# Supplementary Note: Serial substitutions in a helical minibinder against UPF0102 protein MBAV_006537

The target is UPF0102 protein MBAV_006537 from Magnetobacterium. The site studied here poses a mixed chemical problem: greasy and aromatic side chains lie among lysines and arginines, with a few acids nearby. A binder has to cover the first group without leaving the second unpaired. All structures and outcomes below are computed by a structure prediction model; no experiment has tested them.

Target sequence: MVKRLLIGKYGEWVAMGYLKDLGYMIVERNYKNEAGEIDIIARDGQTVVFVEVKTRRSDTFGQPVEAITYRKRKKILNTALLYMQGLTPEPPARFDVISVKLTDNNSSTGYKKTLRHIKDAFEL

Starting binder sequence: SLQSDINLLKQFLAAVKKGRASTLKEIKELKALVKAGKASKEQQAYLKKLLKHDKMWVADAEEVKKAIRENKAELKRARAEEEAAGQ

Co-folded model of the target and the binder:
Amino acid sequence: MVKRLLIGKYGEWVAMGYLKDLGYMIVERNYKNEAGEIDIIARDGQTVVFVEVKTRRSDTFGQPVEAITYRKRKKILNTALLYMQGLTPEPPARFDVISVKLTDNNSSTGYKKTLRHIKDAFEL
Amino acid sequence: SLQSDINLLKQFLAAVKKGRASTLKEIKELKALVKAGKASKEQQAYLKKLLKHDKMWVADAEEVKKAIRENKAELKRARAEEEAAGQ
């Protein structure tokens, strides 16, 4: 059985590749400070983009809007604020969510990857 | 299934190996500039970041390889148990 942690790491890999294809620069992966963790920190031009990656496995009908809990959102915000304190001058910033869905297509070609990118998913 | 899990992990490992190849090429090029005394301060900082990220990729690849080995061993045991049970 594949551990949930490895599925999440694969989703992060997929998300980083997607962001690089959009022209973003990947600044940090799995950034941690005393306030919490952020999956990906990237740059879209001058804008610092804090990215939360949500990864699901298996096929489910309907893609519900995945709400990030209030507690999780608050941790991400606090972690980002501490990161931003180290930047001079302070750049513009936003929070994005990337959903990665891994679907077994019952073939030797592997899993199908479906990605959804929600820009400005929640406010600072 | 165990076989589906192995397939997913193999796909992940292949993706990591392919992504690393590009990063290792950039590292090689930047190291050459540093050795020649031609790397800017920004290029030196970027090299440090690439080396840090490559260490994370190596760790991920090793974890995935271990998981593949474990799942293959479990699959072999499950098939042997089915055969012994007359299934």

The binder is an 87-residue helical minibinder. In the starting design, helix 1 lays Phe12 against the target's Lys9, Tyr10 and Trp13, while helix 2 places Trp57 on the target's Trp13 and pairs Asp60 and Glu63 with the target's Lys9. Every mutation below is in the binder. Each mutant is built on the incumbent, the best design so far, which at first is the starting design.

## p.Ala15Glu + p.Ser40Gly + p.Met56Glu

When p.Ala15Glu + p.Ser40Gly + p.Met56Glu is introduced into the incumbent, predicted binding plainly improves, and the mutant becomes the new incumbent. On helix 1, Ala15 touches only the target's Trp13. Glu15 also reaches the target's Tyr10 and Val14 and forms a salt bridge with its Lys113. On helix 2, Met56 gives up its packing on the target's Arg29, and Glu56 makes only slight contact there. Residue 40, in the loop, has no steady contact before or after. The longer side chain at 15 probably helps by covering more surface, though the three mutations are not separated.

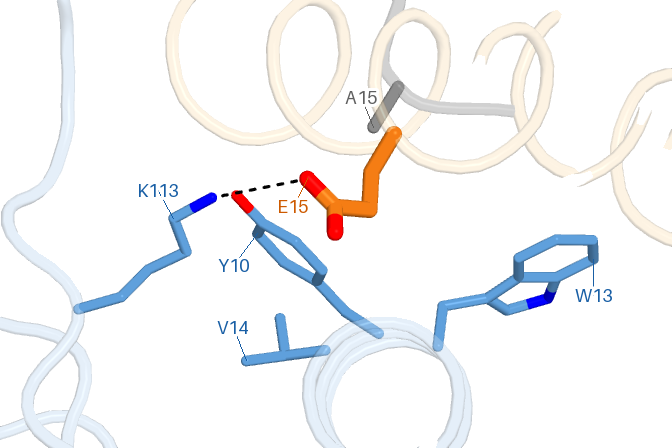
p.Ala15Glu beside target residues Tyr10, Trp13, Val14 and Lys113, with the old side chain gray, the new one orange and the target's residues blue. Here and below, any dashes link polar atoms that lie close in one sampled model; the text goes by what most predictions agree on, which may be fewer bonds.

## p.Leu9Asn + p.Phe12Val

Annotation for p.Leu9Asn + p.Phe12Val: probably a better binder, by a plain predicted margin, and so the new incumbent. Both positions are on helix 1. Leu9 packs on the target's Val2, whereas Asn9 only grazes its Leu6. Phe12 covers the target's Leu6, Lys9, Tyr10 and Trp13; the smaller Val12 keeps just Tyr10 and Trp13. Elsewhere, binder Glu56 now forms a salt bridge with the target's Arg29, but Asp60 loses its salt bridge with Lys9. Direct contact shrinks at both mutated positions, so the contacts do not readily explain the gain.

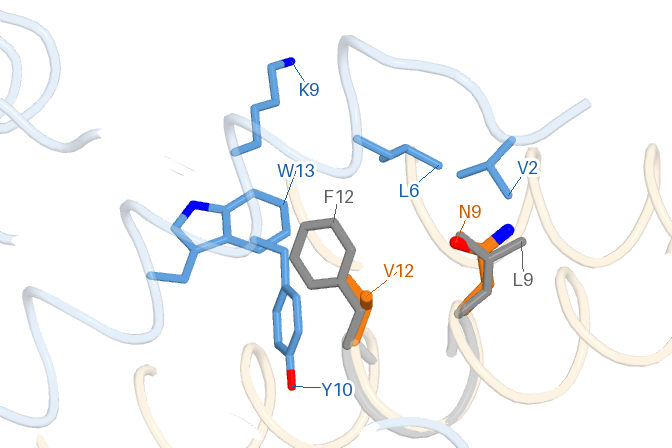
p.Leu9Asn and p.Phe12Val, shown with target residues Val2, Leu6, Lys9, Tyr10 and Trp13.

## p.Glu26Lys + p.Glu63Lys

Substitution set p.Glu26Lys + p.Glu63Lys; predicted standing against the incumbent: underperforms it by a wide margin. The incumbent stays. Glu26, on helix 1, forms a salt bridge with the target's Lys20, and Glu63, on helix 2, forms one with its Lys9. Neither replacement lysine keeps a steady contact. The likely reason is charge: each mutation turns an attraction to a target lysine into a repulsion.

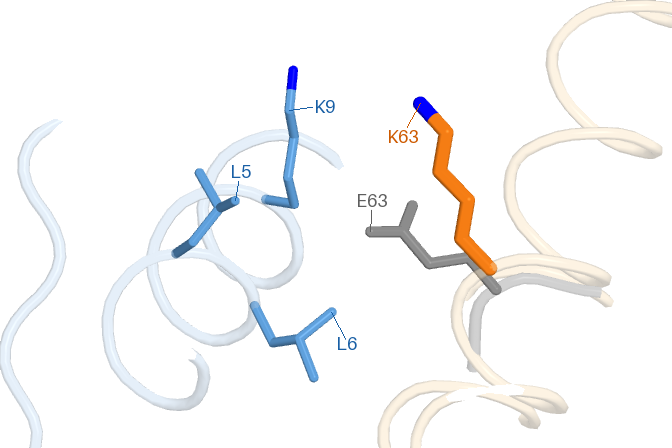
p.Glu63Lys near target residues Leu5, Leu6 and Lys9.

## p.Val12Phe + p.Ser22Tyr

Predicted binding change for p.Val12Phe + p.Ser22Tyr: an increase, and a plain one, so this mutant is the new incumbent. On helix 1, Val12 touches the target's Tyr10 and Trp13; Phe12 keeps both and adds Leu6, Ile7 and Leu102. Further along the helix, Ser22 hydrogen-bonds to the target's Lys20, while Tyr22 packs on that lysine and hydrogen-bonds to Asp21. Binder Lys18 also gains a salt bridge with Asp21. A large aromatic side chain probably fills the greasy patch around residue 12 better than valine, although Tyr22 may account for part or all of the gain.

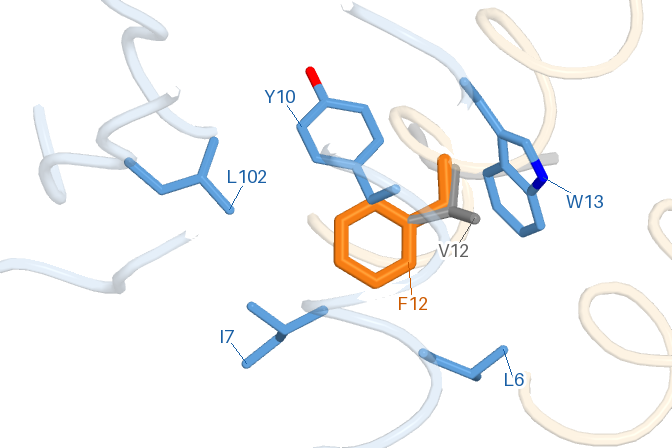
p.Val12Phe against target residues Leu6, Ile7, Tyr10, Trp13 and Leu102.

## p.Leu8Ala + p.Lys18Asn

The double mutation p.Leu8Ala + p.Lys18Asn weakens predicted binding severely, and the incumbent stays. Both residues are on helix 1. Leu8 packs on the target's Tyr111, and the smaller Ala8 still touches it. Lys18 forms a salt bridge with the target's Asp21, and Asn18 makes no steady contact. Loss of that charge pair is a plausible cause, but the trimmed side chain at 8 could matter as well.

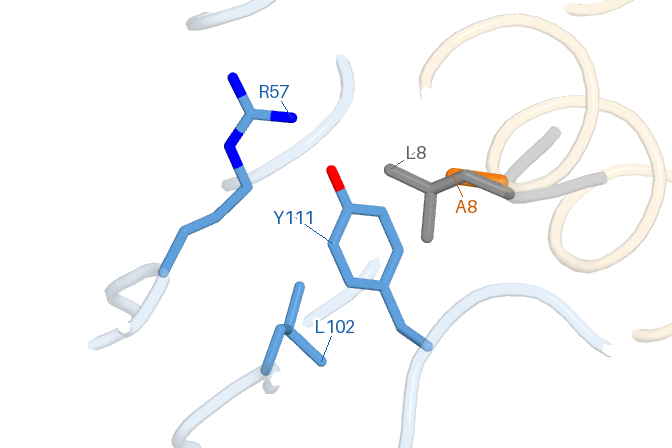
p.Leu8Ala near target residues Arg57, Leu102 and Tyr111.

## p.Lys49Tyr + p.Ala67Leu

The thing to know about p.Lys49Tyr + p.Ala67Leu is that it is predicted to weaken the interaction with the target by a large margin; the incumbent stays. Both positions are on helix 2. Lys49 packs on the target's Val27 and forms a salt bridge with Glu28. Tyr49 packs on Ile26 and Val27 but carries no charge to pair with that acid. Ala67 barely meets the target's Leu6, whereas Leu67 packs on it. The whole predicted pose shifts, and binder Glu15 loses the target's Trp13 and Val14. The missing charge at 49 may contribute, but the bulkier residue 67 is an equally open suspect.

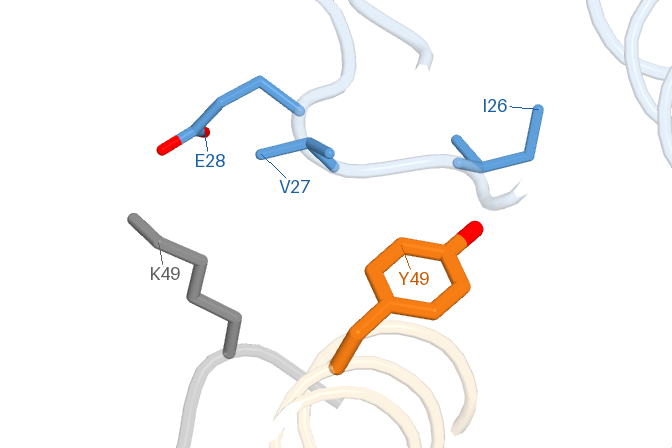
p.Lys49Tyr with target residues Ile26, Val27 and Glu28.

## p.Asn9Phe + p.Val64Phe + p.Ala67Ile

When p.Asn9Phe + p.Val64Phe + p.Ala67Ile is introduced into the incumbent, predicted binding declines sharply, and the incumbent stays. On helix 1, Asn9 barely meets the target's Leu6, while Phe9 packs on Lys3 and Leu6. On helix 2, Val64 moves from packing on the target's Trp13 to, as Phe64, packing on Leu6 and Tyr10. Ile67 adds contact with Lys3 and Leu6. Even so, binder Phe12 loses Leu6 and Glu15 loses Trp13. The added bulk probably displaces side chains that were already well placed.

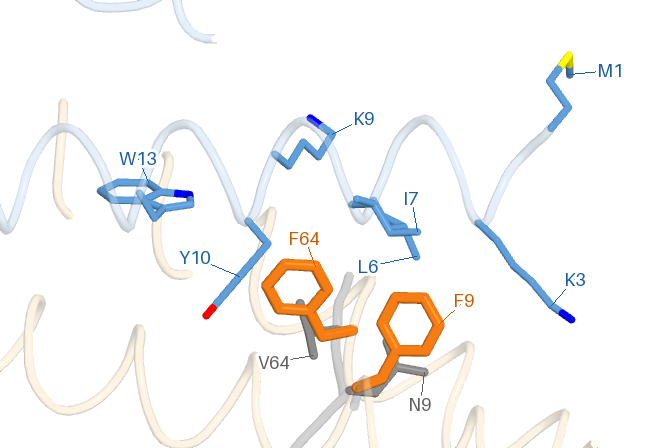
p.Asn9Phe and p.Val64Phe among target residues Met1, Lys3, Leu6, Ile7, Lys9, Tyr10 and Trp13.

## p.Asp5Asn + p.Glu15Asn + p.Val16Ala

Annotation for p.Asp5Asn + p.Glu15Asn + p.Val16Ala: probably a much worse binder, as modelled, so the incumbent stays. All three are on helix 1. In the incumbent, Asp5 lies at the margin of the target's Arg57, Glu15 packs on Tyr10, Trp13 and Val14 and pairs with Lys113, and Val16 packs on Trp13. The model finds no reliable placement for the mutant, so its new contacts cannot be read. Shorter side chains at 15 and 16 would be expected to cover less of the target, but the mutations are not separated.

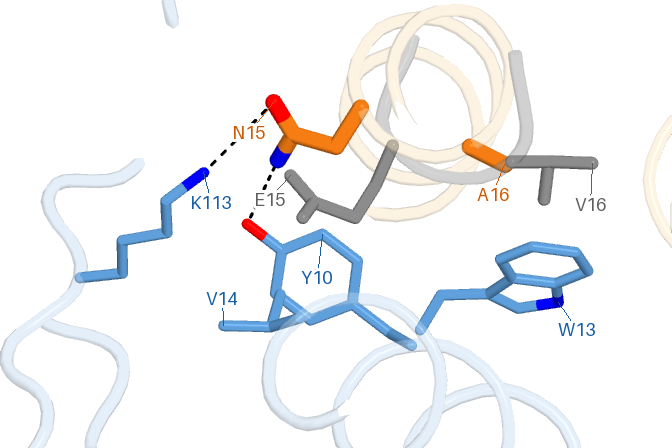
p.Glu15Asn and p.Val16Ala near target residues Tyr10, Trp13, Val14 and Lys113.

## p.Leu8Arg + p.Lys49Gly

Substitution set p.Leu8Arg + p.Lys49Gly; predicted standing against the incumbent: underperforms it by far. The incumbent stays. Leu8, on helix 1, packs on the target's Tyr111; Lys49, on helix 2, packs on Val27 and pairs with Glu28. Again the mutant has no trustworthy predicted placement. Gly49 has no side chain with which to replace either contact of the lysine, which may be part of the cause; the share due to Arg8 is unknown.

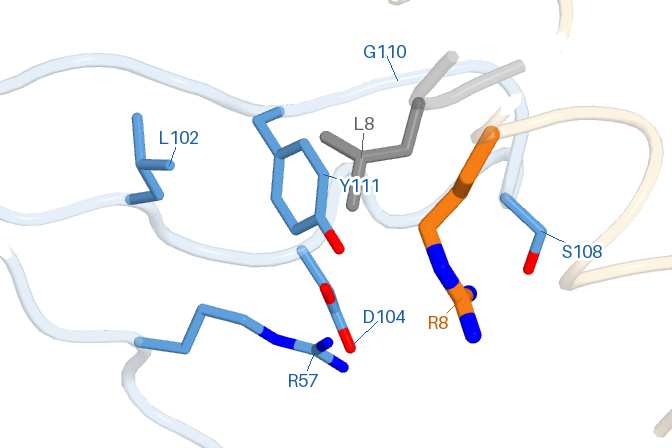
p.Leu8Arg with target residues Arg57, Leu102, Asp104, Ser108, Gly110 and Tyr111.

## p.Phe12Met + p.Glu15Gln + p.Tyr22Arg

Predicted binding change for p.Phe12Met + p.Glu15Gln + p.Tyr22Arg: none to speak of, and the incumbent is kept. All three sit on helix 1. Met12 holds the target's Leu6, Ile7 and Tyr10 and adds Val2, but loses Trp13 and Leu102. Gln15 keeps the packing on Tyr10, Trp13 and Val14 without the salt bridge to Lys113. Arg22 packs on Gly17 and Lys20, hydrogen-bonds to the backbone of Gly17, and pairs with Asp21, while binder Lys18 loses its own pairing with that acid. Most of the contact survives in altered form, which probably explains the level result.

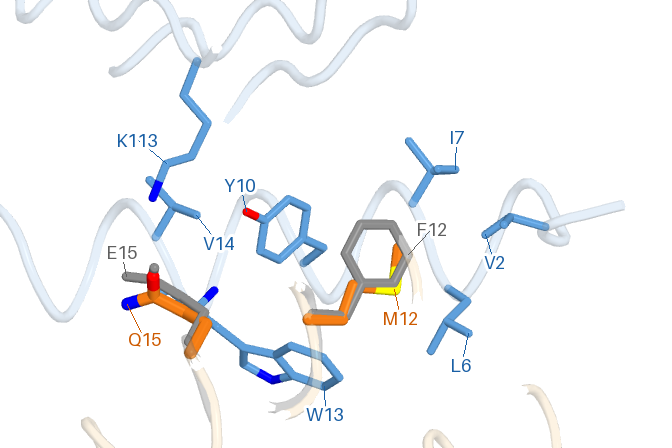
p.Phe12Met and p.Glu15Gln with target residues Val2, Leu6, Ile7, Tyr10, Trp13, Val14 and Lys113.

## p.Leu8Met + p.Asp60Thr

The pair p.Leu8Met + p.Asp60Thr greatly weakens predicted binding, and the incumbent stays. On helix 1, Met8 keeps the target's Tyr111 and adds Ile7 and Tyr10. On helix 2, Asp60 hydrogen-bonds to and packs on the target's Trp13 and forms a salt bridge with Arg29; Thr60 has no steady contact. Losing the negative charge opposite Arg29 is the likelier reason, though Met8 is not cleared.

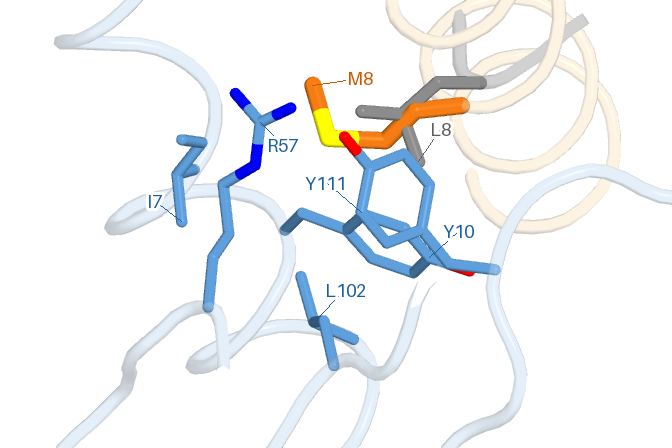
p.Leu8Met beside target residues Ile7, Tyr10, Arg57, Leu102 and Tyr111.

## p.Asn7Phe + p.Glu70Lys

The thing to know about p.Asn7Phe + p.Glu70Lys is that it is predicted to weaken the interaction with the target, again by a large margin; the incumbent stays. Asn7, on helix 1, just brushes the target's Ser108, and Phe7 makes no steady contact. Glu70, on helix 2, has none to begin with, and Lys70 only skims Val2. Elsewhere, binder Gln11 loses its hydrogen bond to Tyr10, and Tyr46 loses one to the backbone of Ile26. These local changes hardly account for so large a drop.

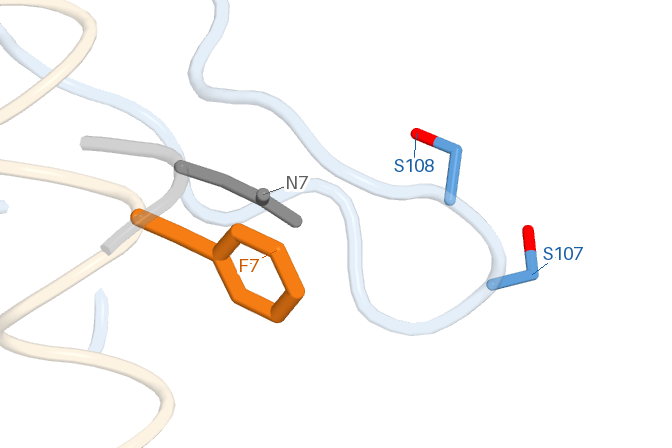
p.Asn7Phe near target residues Ser107 and Ser108.

## p.Glu15Asp + p.His53Ile

When p.Glu15Asp + p.His53Ile is introduced into the incumbent, predicted binding declines steeply, and the incumbent stays. On helix 1, Asp15 keeps the salt bridge with the target's Lys113 and contact with Tyr10, but loses Trp13 and Val14. On helix 2, His53 packs on Ile26 and Arg29; Ile53 trades Arg29 for Trp13. Asp15 has the same charge on a shorter side chain, so reach probably matters at 15, with His53 as a possible second factor.

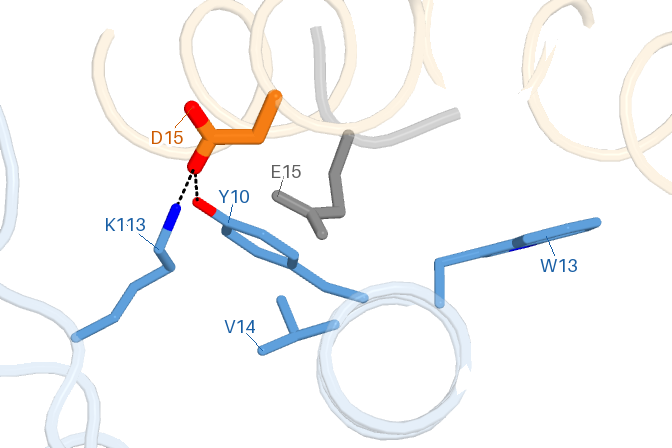
p.Glu15Asp with target residues Tyr10, Trp13, Val14 and Lys113.

## p.Leu8Phe + p.Val16Phe + p.Lys49Arg

Annotation for p.Leu8Phe + p.Val16Phe + p.Lys49Arg: probably a far worse binder, by prediction; the incumbent stays. On helix 1, Leu8 packs on the target's Tyr111 and Val16 on its Trp13; on helix 2, Lys49 meets Val27 and Glu28. The mutant's predicted placement is too uncertain to read. Arg49 retains the positive charge, so the two bulky phenylalanines are the likelier source of trouble, perhaps through crowding.

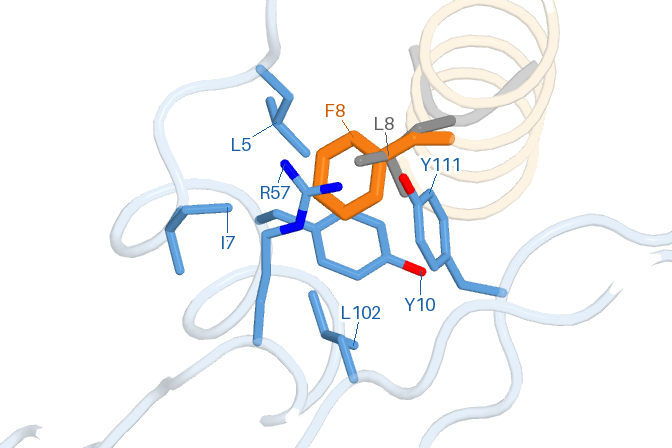
p.Leu8Phe near target residues Leu5, Ile7, Tyr10, Arg57, Leu102 and Tyr111.

## p.Val16Thr + p.Glu70Met

Substitution set p.Val16Thr + p.Glu70Met; predicted standing against the incumbent: underperforms it by a wide margin. The incumbent stays. Thr16, on helix 1, still packs on the target's Trp13, as Val16 does, and residue 70, on helix 2, lacks steady contact either way. Nearby, binder Phe12 loses Leu6 and Ile7, and Glu15 loses Tyr10. Threonine's added polarity may suit the aromatic neighbor less well, but the contacts at the mutated positions do not explain the size of the drop.

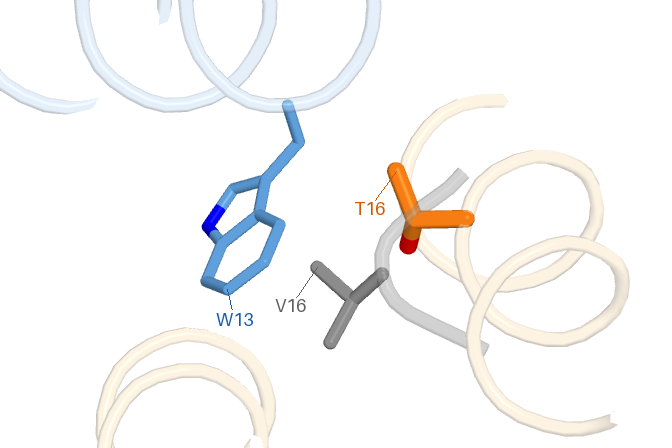
p.Val16Thr beside target residue Trp13.

## p.Phe12Arg + p.Tyr22Phe

Predicted binding change for p.Phe12Arg + p.Tyr22Phe: a large decrease, so the incumbent stays. Both are on helix 1. Arg12 still touches the target's Leu6, Ile7 and Tyr10 but loses Trp13 and Leu102. Phe22 keeps its packing on Lys20 but, lacking a hydroxyl, loses the hydrogen bond to Asp21. A charged side chain in a largely greasy patch is the probable main fault, though the two mutations are not separated.

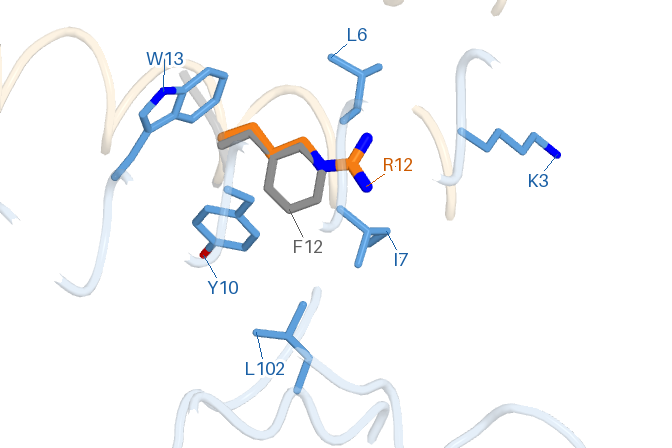
p.Phe12Arg among target residues Lys3, Leu6, Ile7, Tyr10, Trp13 and Leu102.

## The overall best design

The p.Val12Phe + p.Ser22Tyr mutant remains the incumbent to the end, and is predicted to be far better than the start. Relative to the start it carries p.Leu9Asn + p.Ala15Glu + p.Ser22Tyr + p.Ser40Gly + p.Met56Glu; residue 12 is phenylalanine again.

Final binder sequence: SLQSDINLNKQFLAEVKKGRAYTLKEIKELKALVKAGKAGKEQQAYLKKLLKHDKEWVADAEEVKKAIRENKAELKRARAEEEAAGQ

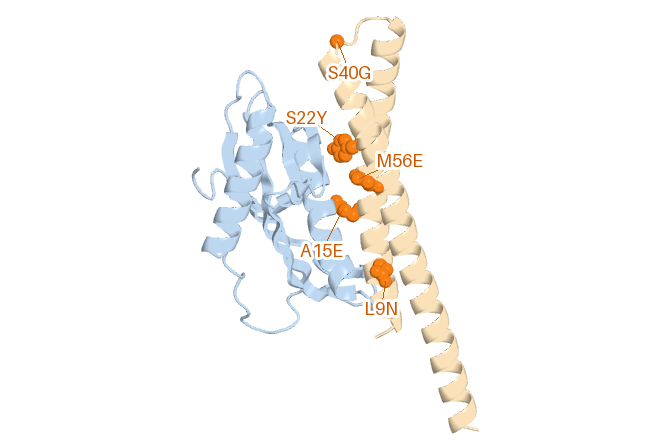
The whole final complex, with the target pale blue, the binder pale orange, and the side chains that differ from the start shown as orange spheres.

## What this target wants from a binder

The predictions favor a greasy center with charges matched around it. At helix 1 position 12, they favor a large nonpolar side chain over the target's Leu6, Ile7 and Tyr10: phenylalanine serves, methionine appears tolerable, and arginine looks poor. Valine, however, entered with a predicted gain, so size is not the whole story. Position 15 favors a side chain long enough to reach Trp13 and Val14; glutamate and perhaps glutamine suit it, while the shorter aspartate and asparagine appear only in losing sets. Valine at 16, against Trp13, is best left alone, as is Leu8 by Tyr111: every replacement tried at either falls far behind, always with companions.

Around this center, the predictions favor acids facing the target's basic residues: Glu26 toward Lys20, Glu63 toward Lys9, and Glu56 and Asp60 toward Arg29. Basic residues belong opposite its acids, with Lys18 near Asp21 and Lys49 near Glu28. At 22, tyrosine or arginine can engage both Lys20 and Asp21. Gln11, Tyr46 and Trp57 also make contacts in the final model, but were never varied.

What to avoid is reversed charge beside the target's lysines, and extra bulk at 9, 64 and 67, where added contacts came with large predicted losses. Most of these mutations were tried in company, so each lesson about a single position remains provisional.